The antibody covered a face of the RQC P-site tRNA stabilizing factor made mostly of β-strands and their neighbouring loops, where charged and polar side chains lay among a few hydrophobic ones. All structures and binding effects described here were computed, and none was measured in a lab.

Target: MNKGIFKQNEICYNQTMRLDKFLKVSRLIKRRPVAKEVADKGRIKINGKLAKSSSDVKFNDTIEIRFGNKIVEVRVAELKEFTRKEDADKMYEMISETRITEEVE

Starting Fv: VH: EVQLVQSGAEVKKPGSSVKVSCKASGGTSSLGALSWVRQAPGQGLEWMGVIIGPRGTTNYAQKFQGRVTITADESTSTAYMELSSLRSEDTAVYYCARKVVGGHYLGSWGQGTLVTVSS VL: NFMLTQPHSVSESPGKTVTISCTRSSGSIESNHVQWYQQRPGSAPTTVIYENSNRPSGVPDRFSGSIDSSSNSASLTISGLKTEDEADYYCQSMDYSVYVGVFGGGTKLTVL

Predicted structure:
């Protein structure tokens, strides 16, 4: 592991961001009150743990979002307080987007 | 339900490379997050690396840095693991395993591929 | 980086209860969910516990999982032991700081 390898805007031991803000800035959920509602209904997990709108998001976290008919899973790639619309999708890496036909087993 | 089918057993000489394939079928064809895990004879499971999503970002265990390359072809729903500079201690069964959707566990495992490195 | 340490073997009689431990070397056991995999000889592993205490569909409720912050460990408990439970068991967690998986060394369960 390269402890010194870190992008300037990504390196900060303990750098975190509220889940609802991350979702809004990354445009995974465009509006913060909607992000809060989705999280408060138990539809978002961070690294497998149910999350609240105020939960901390860190680099490399896996966020799983259960929308009505699909599950979206992403890896956190950047933590930025602000980003342009055309760059918002650089804040995460899509792992999967799956219609709800359960594959849990 | 996703099924993972791996390529067949291989016998290799020290210093060579091996490339094992893992084809996903059924359920969704997406590879999602797919890990490679090996098991030497009589030994435990050893995590080697993961490939994530269509962009194919990889992370490797430090032990394998520089010798392992994991790739994927989403158009054929197939992942590959290549291990170079083979040594006798690389003799093992190599598994691919896929993270389930909505959970944090490896719910689908390939049948395993025996790679024997002999001199 | 952390390691997960398991006993090499455990044994117990049919009908009894066994507990297999999984101790984390650094950082808190609470920081990363623990999975448990069962592996019978000649077979690929299958999941018996995920996210510390959940069972996949089809896994009997005599399998249970827990964590204990004071000992910094996870446990797999199998009650009402059956001879078919004889297998190797592995605990596992993801180390999200570097995005790698960590397996325990494995425990051979013998049902006598």
């Amino acid at each position: 592991m390269n402890k010194g390898i870190f992008k300037q805007n990504e390196i900060c031991y303990n750098q975190t961001m509220r889940l609802d803000k991350f979702l809004k800035v990354s445009r995974l959920i465009k509006r913060r009150p909607v992000a809060k509602e989705v999280a408060d209904k138990g539809r978002i997990k961070i690294n497998g743990k149910l999350a609240k709108s105020s939960s901390d998001v860190k680099f490399n976290d896996t966020i799983e979002i259960r929308f009505g008919n699909k599950i979206v899973e992403v890896r956190v790639a950047e933590l930025k307080e602000f980003t342009r619309k055309e760059d918002a999708d650089k804040m995460y890496e899509m792992i999967s987007e799956t219609r709800i036909t359960e594959e849990v087993e | 339900e996703v099924q993972l089918v791996q390529s067949g057993a291989e016998v290799k000489k020290p210093g060579s490379s091996v490339k094992v394939s893992c084809k996903a079928s059924g359920g969704t064809s997406s590879l999602g997050a797919l890990s490679w895990v090996r098991q030497a004879p009589g030994q435990g499971l050893e995590w080697m690396g993961v490939i994530i999503g269509p962009r194919g970002t990889t992370n490797y265990a430090q032990k394998f840095q520089g010798r392992v390359t994991i790739t994927a072809d989403e158009s054929t729903s197939t992942a590959y693991m290549e291990l170079s500079s083979l040594r006798s201690e690389d003799t093992a069964v190599y598994y691919c395993a896929r993270k389930v959707v909505g959970g944090h566990y490896l719910g689908s495992w390939g049948q395993g591929t025996l790679v024997t490195v002999s001199s | 980086n952390f390691m997960l340490t398991q006993p090499h073997s455990v044994s117990e009689s049919p009908g009894k209860t066994v507990t297999i431990s999984c101790t984390r070397s650094s950082g808190s056991i609470e920081s990363n969910h623990v999975q448990w995999y069962q592996q019978r000889p000649g077979s690929a592993p299958t999941t018996v516990i995920y996210e510390n205490s959940n069972r996949p569909s089809g896994v009997p409720d005599r399998f249970s999982g827990s964590i204990d912050s004071s000992s910094n460990s996870a446990s797999l408990t199998i009650s009402g032991l059956k001879t078919e439970d004889e297998a190797d068991y592995y605990c596992q967690s993801m180390d999200y700081s570097v995005y790698v998986g960590v397996f325990g060394g494995g425990t051979k369960l013998t049902v006598l």

HC and LC mark the binder's heavy and light chains, and residues without a prefix belong to the target. Numbering is sequential along each chain, with no antibody scheme applied.

## Step 1: CDRs H1, H3 and L2

The mutations were HC G27P, HC G107N and LC E51S. Neither glycine had a steady target contact, while LC E51 rested against G48 in a target loop.

The predicted change in binding was a large decrease, so the start remained the running best. The variant could not be placed reliably on the target. Lost packing or reduced backbone freedom could have been responsible.

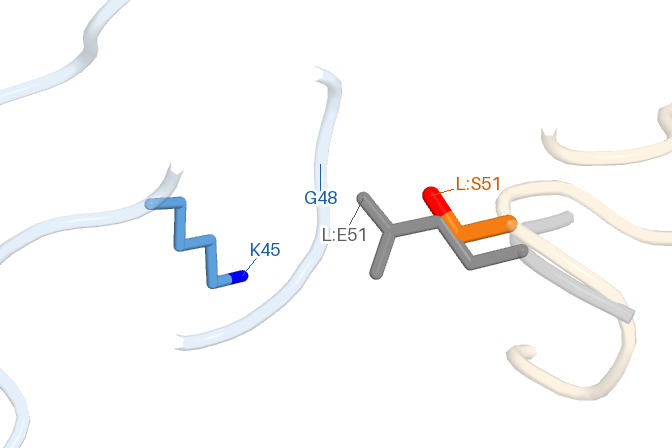
LC E51S near target K45 and G48, with the old side chain in gray, the new one in orange and target residues in blue. Throughout, dashed lines are the polar contacts of just the one model drawn; some don't hold up in repeat predictions, and the text doesn't count them.

## Step 2: CDRs H2 and H3

This step combined HC G53I, HC H104S and HC Y105W. The glycine grazed M94 and I95, the histidine packed against N47 and T62 and hydrogen-bonded to the G48 backbone, and the tyrosine had no lasting contact.

The computed verdict was a badly impaired binder. No dependable complex emerged, but a branched isoleucine may have been too bulky so near the target strand.

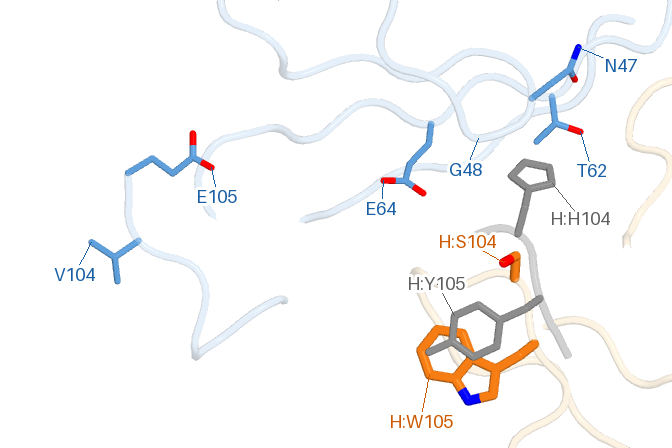
HC H104S and HC Y105W with target N47, G48, T62 and E64.

## Step 3: The heavy-chain CDRs

Next came HC G32D, HC G53N and HC H104Y. Both glycines brushed I95, and the histidine lay against N47, G48 and T62.

If I had to sum up the prediction, it would be much worse. The binding geometry was uncertain. One plausible cost was crowding polar side chains against hydrophobic I95.

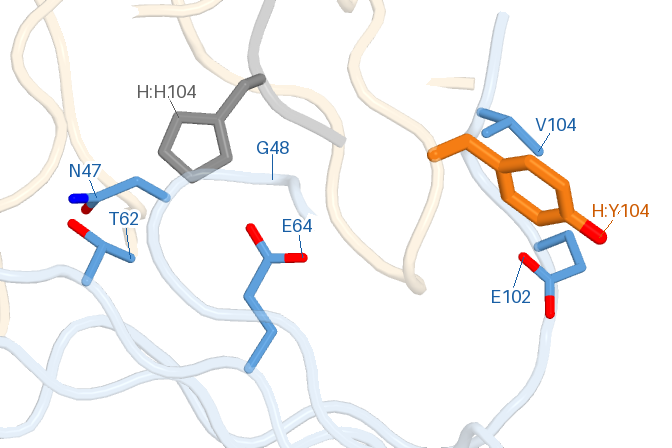
HC H104Y with target N47, G48, T62 and E64.

## Step 4: CDR H3

HC R98Q, HC G103D and HC G107V changed a single loop. Of the old residues, only HC G103 reached the target, lightly touching E73.

The modelled outcome for binding was a steep decline, with no trustworthy placement. Replacing the glycines may have distorted the loop, and aspartate would have been an awkward neighbour for acidic E73.

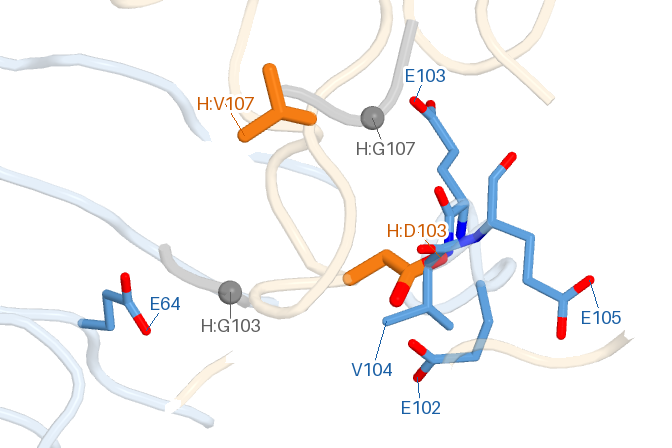
HC G103D and HC G107V with target E64, E102, E103, V104 and E105.

## Step 5: CDRs H2 and L3

HC G53I was tried with HC T57K and LC V98W. The threonine packed against E93 and hydrogen-bonded to it, including through its own backbone. The glycine skimmed M94 and I95, and the valine skimmed N60.

This set was predicted to strongly disfavor complex formation. New contacts could not be assigned, though all three replacements added bulk where the partners already met.

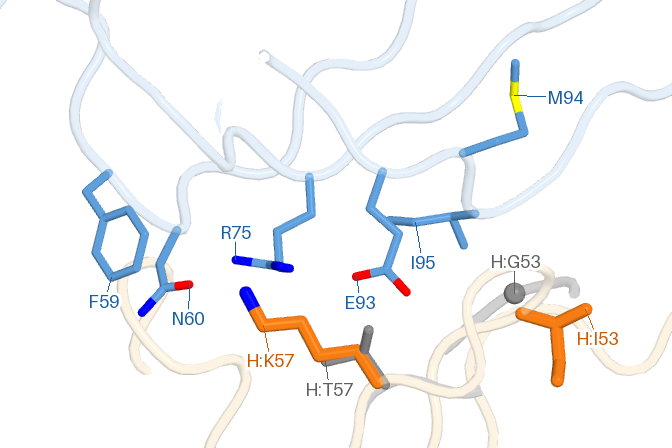
HC T57K and HC G53I with target R75, E93, M94 and I95.

## Step 6: CDRs H2 and H3

The mutations were HC T57N, HC R98Y and HC Y105S. Only the threonine had a steady partner, E93.

Per the model, binding moved sharply downward from the running best, and the complex was poorly defined. Asparagine may not have reproduced the hydroxyl's bond to E93, or losing the arginine may have unsettled the base of CDR H3.

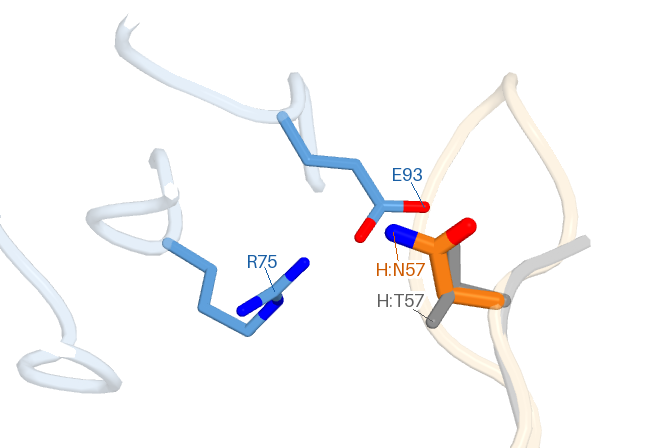
HC T57N with target R75 and E93.

## Step 7: CDRs H3 and L1

HC Y105H went in with LC N32D and LC H33S. LC H33 leaned on K49, while the other two had no regular contact.

The predicted change in binding was about nil, and the start stayed in place. LC S33 hydrogen-bonded to the N47 backbone, and the other new residues remained unengaged. The new bond may have offset the lost packing.

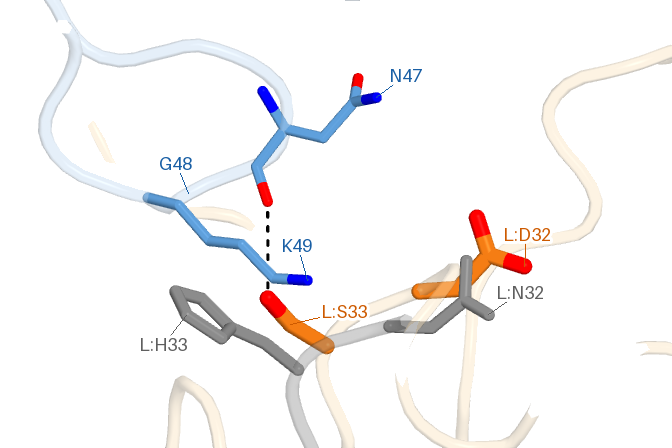
LC H33S and LC N32D with target N47, G48 and K49.

## Step 8: CDRs H2 and H3

This variant carried HC R55Q, HC V100I and HC H104K. The arginine just reached Y92 and E93, the valine grazed E73, and the histidine engaged N47, G48 and T62.

The model's verdict was a far weaker binder. With no credible complex, the cause stayed open, although the histidine had the most contact to lose.

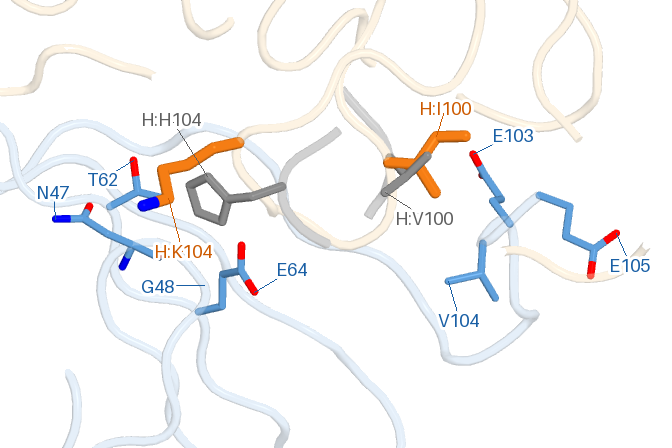
HC H104K and HC V100I with target N47, G48, T62, E64 and E103.

## Step 9: CDRs H1, H3 and L2

Here the mutations were HC A33Y, HC Y105E and LC E51T. The alanine lightly touched I95, the tyrosine had no steady partner, and the glutamate sat against G48.

In a word, the prediction was worse. The variant had no reliable placement. Tyrosine may have overfilled the space by I95, or the shorter threonine may have lost the G48 contact.

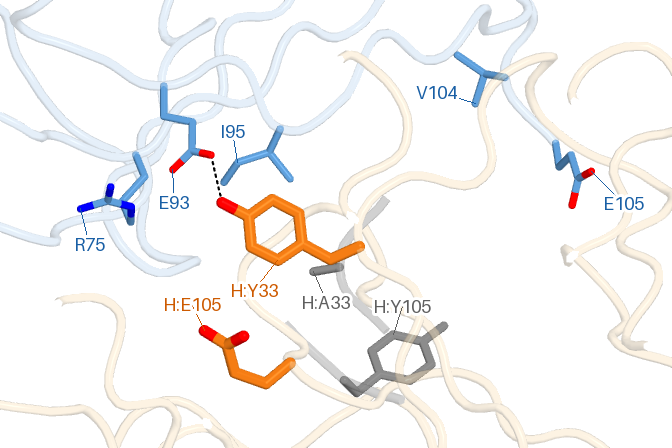
HC A33Y and HC Y105E with target R75, E93, I95, V104 and E105.

## Step 10: CDRs H2, H3 and L1

HC T57R, HC G103K and LC E30Q made the binder more positive. The threonine bonded to E93, the glycine brushed E73, and the glutamate had no consistent contact.

The expected outcome for binding was a large decline, without a well-defined complex. Opposite charges near E93 and E73 were not enough, perhaps because long side chains did not fit there.

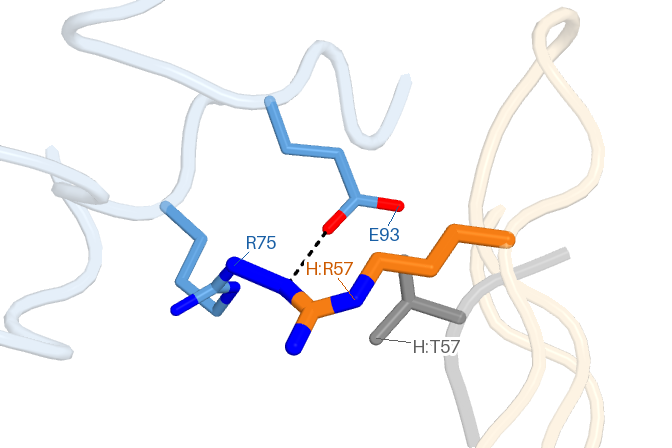
HC T57R with target R75 and E93.

## Step 11: CDRs H1, H3 and L3

This step introduced HC G27N, HC Y105M and LC Y96N. Neither heavy-chain residue held the target, and LC Y96 only skimmed N47 and N60.

The combination was predicted to favor complex formation and became the running best. LC N96 hydrogen-bonded to D61 and, through its backbone, to N60, while the heavy-chain replacements made no steady contact. The binder shifted, so HC R55 gained packing and a salt bridge with E93, and HC H104 lost its packing against N47 and T62. The new polar contacts plausibly helped, but no mutation was isolated.

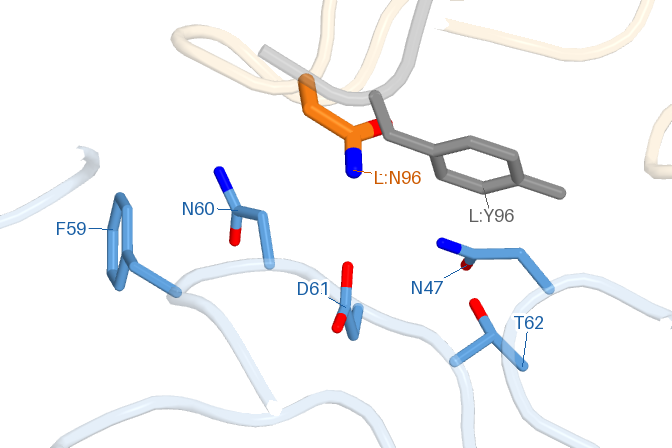
LC Y96N with target N47, N60, D61 and T62.

## Step 12: CDR L3

The reversion LC N96Y came with LC Y99F and LC G101M. The asparagine bonded to N60 and D61. The old tyrosine lay against N60 and R75 and hydrogen-bonded to T62, and the glycine had no stable contact.

Per the model, binding moved upward, and all three were carried forward. LC Y96 packed against N47, LC F99 kept the N60 and R75 packing without the T62 bond, and LC M101 stayed unengaged. The binder shifted again, gaining a backbone hydrogen bond from LC E30 to K49. It lost the HC R55 salt bridge, an LC H33 bond to the N47 backbone and the LC E51 packing against G48. These trades did not clearly explain the gain, though they suggested that the ring mattered more than the hydroxyl at LC 99.

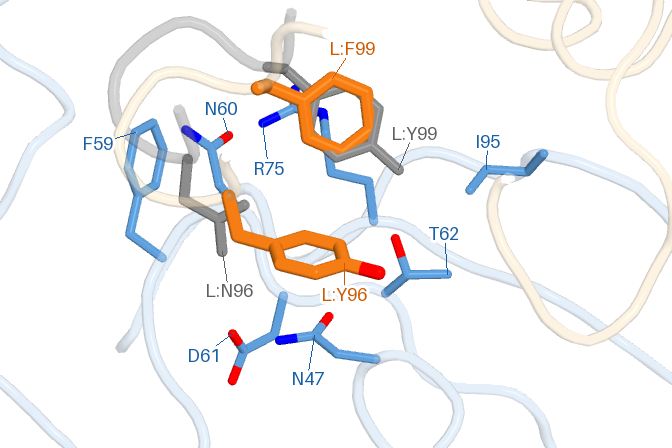
LC Y99F and LC N96Y with target N47, N60, D61, T62 and R75.

## Step 13: CDRs H2 and H3

HC T57S and HC K99H each altered a partner of a target glutamate. The threonine packed against and hydrogen-bonded to E93, and the lysine formed a salt bridge with E73.

The computed change in binding was a large decrease, and the variant could not be placed with confidence. I suspected the lost salt bridge, since histidine is shorter than lysine and mostly neutral.

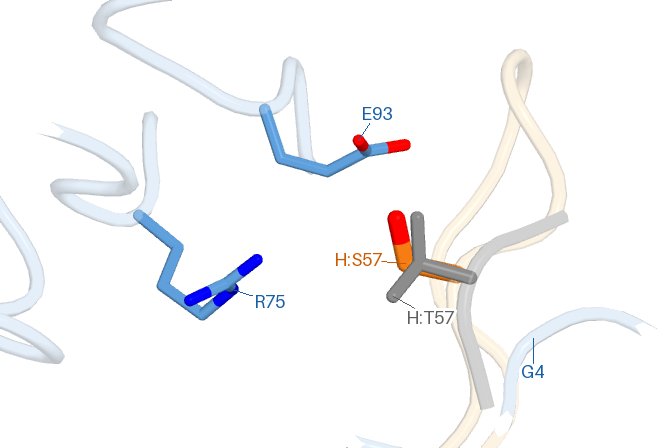
HC T57S with target G4, R75 and E93.

## Step 14: The heavy-chain CDRs

HC T57S was now combined with HC A33G and HC V101P. The threonine held E93, the alanine grazed I95, and the valine rested on I71 and T98.

The predicted verdict was a roughly equivalent binder, so the step 12 design stayed. HC S57 kept the E93 hydrogen bond and packed against F6, HC G33 still grazed I95, and HC P101 lay on I71 and E73. Serine's hydroxyl apparently sufficed, which pointed to HC K99H as the problem in step 13.

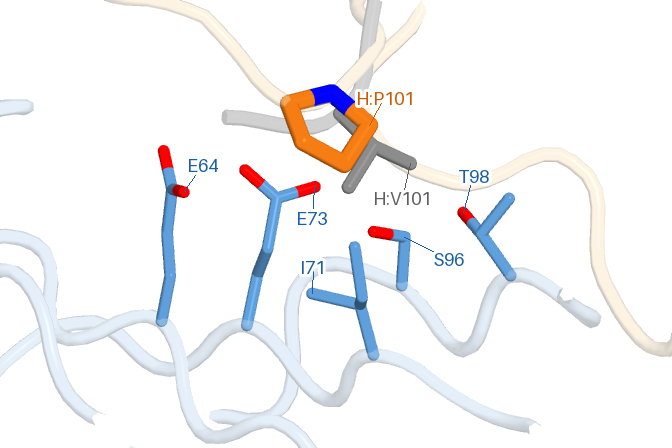
HC V101P with target I71, E73 and T98.

## Step 15: CDRs H3 and L3

The mutations were HC K99N, HC V101K and LC F99Y. The lysine paired with E73, the valine covered I71 and T98, and the phenylalanine lay against N60 and R75.

My one-word summary of the prediction would be worse. HC N99 had no steady contact, HC K101 merely brushed E73, and LC Y99 kept the ring's packing. The binder shifted, adding a salt bridge from HC R55 to E93 and hydrogen bonds from the HC G102 backbone to T62 and from LC H33 to the G48 backbone. These apparently did not repay the lost E73 salt bridge and hydrophobic packing.

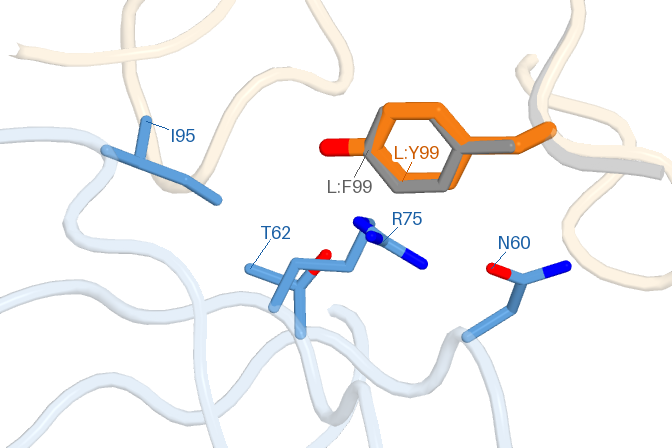
LC F99Y with target N60, T62, R75 and I95.

## Step 16: CDR H3

HC H104T was paired with the reversion HC M105Y. In the running best, the histidine hydrogen-bonded to T62 and the methionine had no regular partner.

The modelled outcome for binding was an improvement, and both were kept. HC T104 only grazed N47 and G48, and HC Y105 made no steady contact. HC I52 lost its packing against I95, and HC R55 lost a bond to the Y92 backbone. The contacts did not account for this gain.

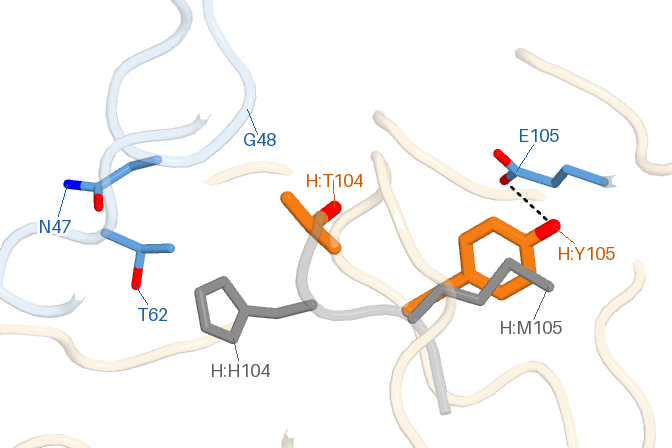
HC H104T and HC M105Y with target N47, G48, T62 and E105.

## The resulting design

The step 16 variant was the overall best: VH: EVQLVQSGAEVKKPGSSVKVSCKASGNTSSLGALSWVRQAPGQGLEWMGVIIGPRGTTNYAQKFQGRVTITADESTSTAYMELSSLRSEDTAVYYCARKVVGGTYLGSWGQGTLVTVSS VL: NFMLTQPHSVSESPGKTVTISCTRSSGSIESNHVQWYQQRPGSAPTTVIYENSNRPSGVPDRFSGSIDSSSNSASLTISGLKTEDEADYYCQSMDYSVFVMVFGGGTKLTVL

It differed from the start by HC G27N, HC H104T, LC Y99F and LC G101M. It was predicted to bind far better, with moderate confidence in the modelled interface.

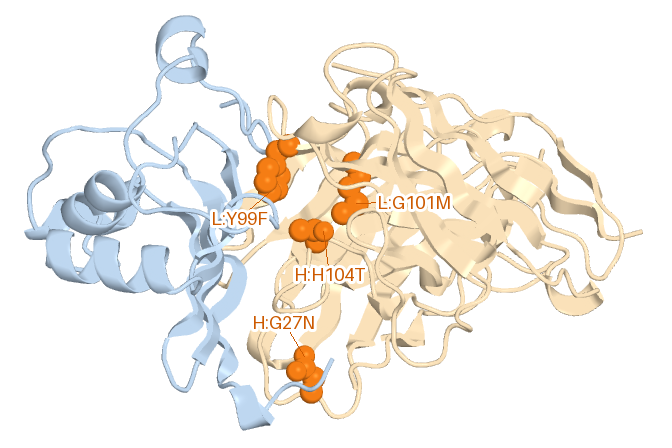
The whole final complex, with the target in pale blue, the binder in pale orange and side chains that differ from the start as orange spheres.

## What this target wanted

The predictions favored well-placed partners for two strand glutamates. E73 took a salt bridge from lysine at HC 99, the best-supported preference, and a backbone hydrogen bond from HC G102. E93 took a small hydroxyl side chain at HC 57 and a salt bridge from HC R55. In the final complex, HC R98 also paired with E103.

Around these, the favored design used compact nonpolar side chains, with HC V101 on I71 and T98, HC I52 on F6, R75 and E93, and HC P54 on M94. The light chain supplied rings, with LC F99 against F6, N60 and R75, LC Y96 against N47, and LC H33 against G48 and K49, although serine was tolerated at that last position. The backbones of LC E30 and LC S31 also bonded to K49.

The predictions argued against removing the HC 99 lysine, putting long basic residues at HC 57, or replacing the glycines at HC 53, HC 103 and HC 107. Variants that replaced HC R98 or LC E51 also fared poorly. Because all these mutations came in groups, each warning remained an inference.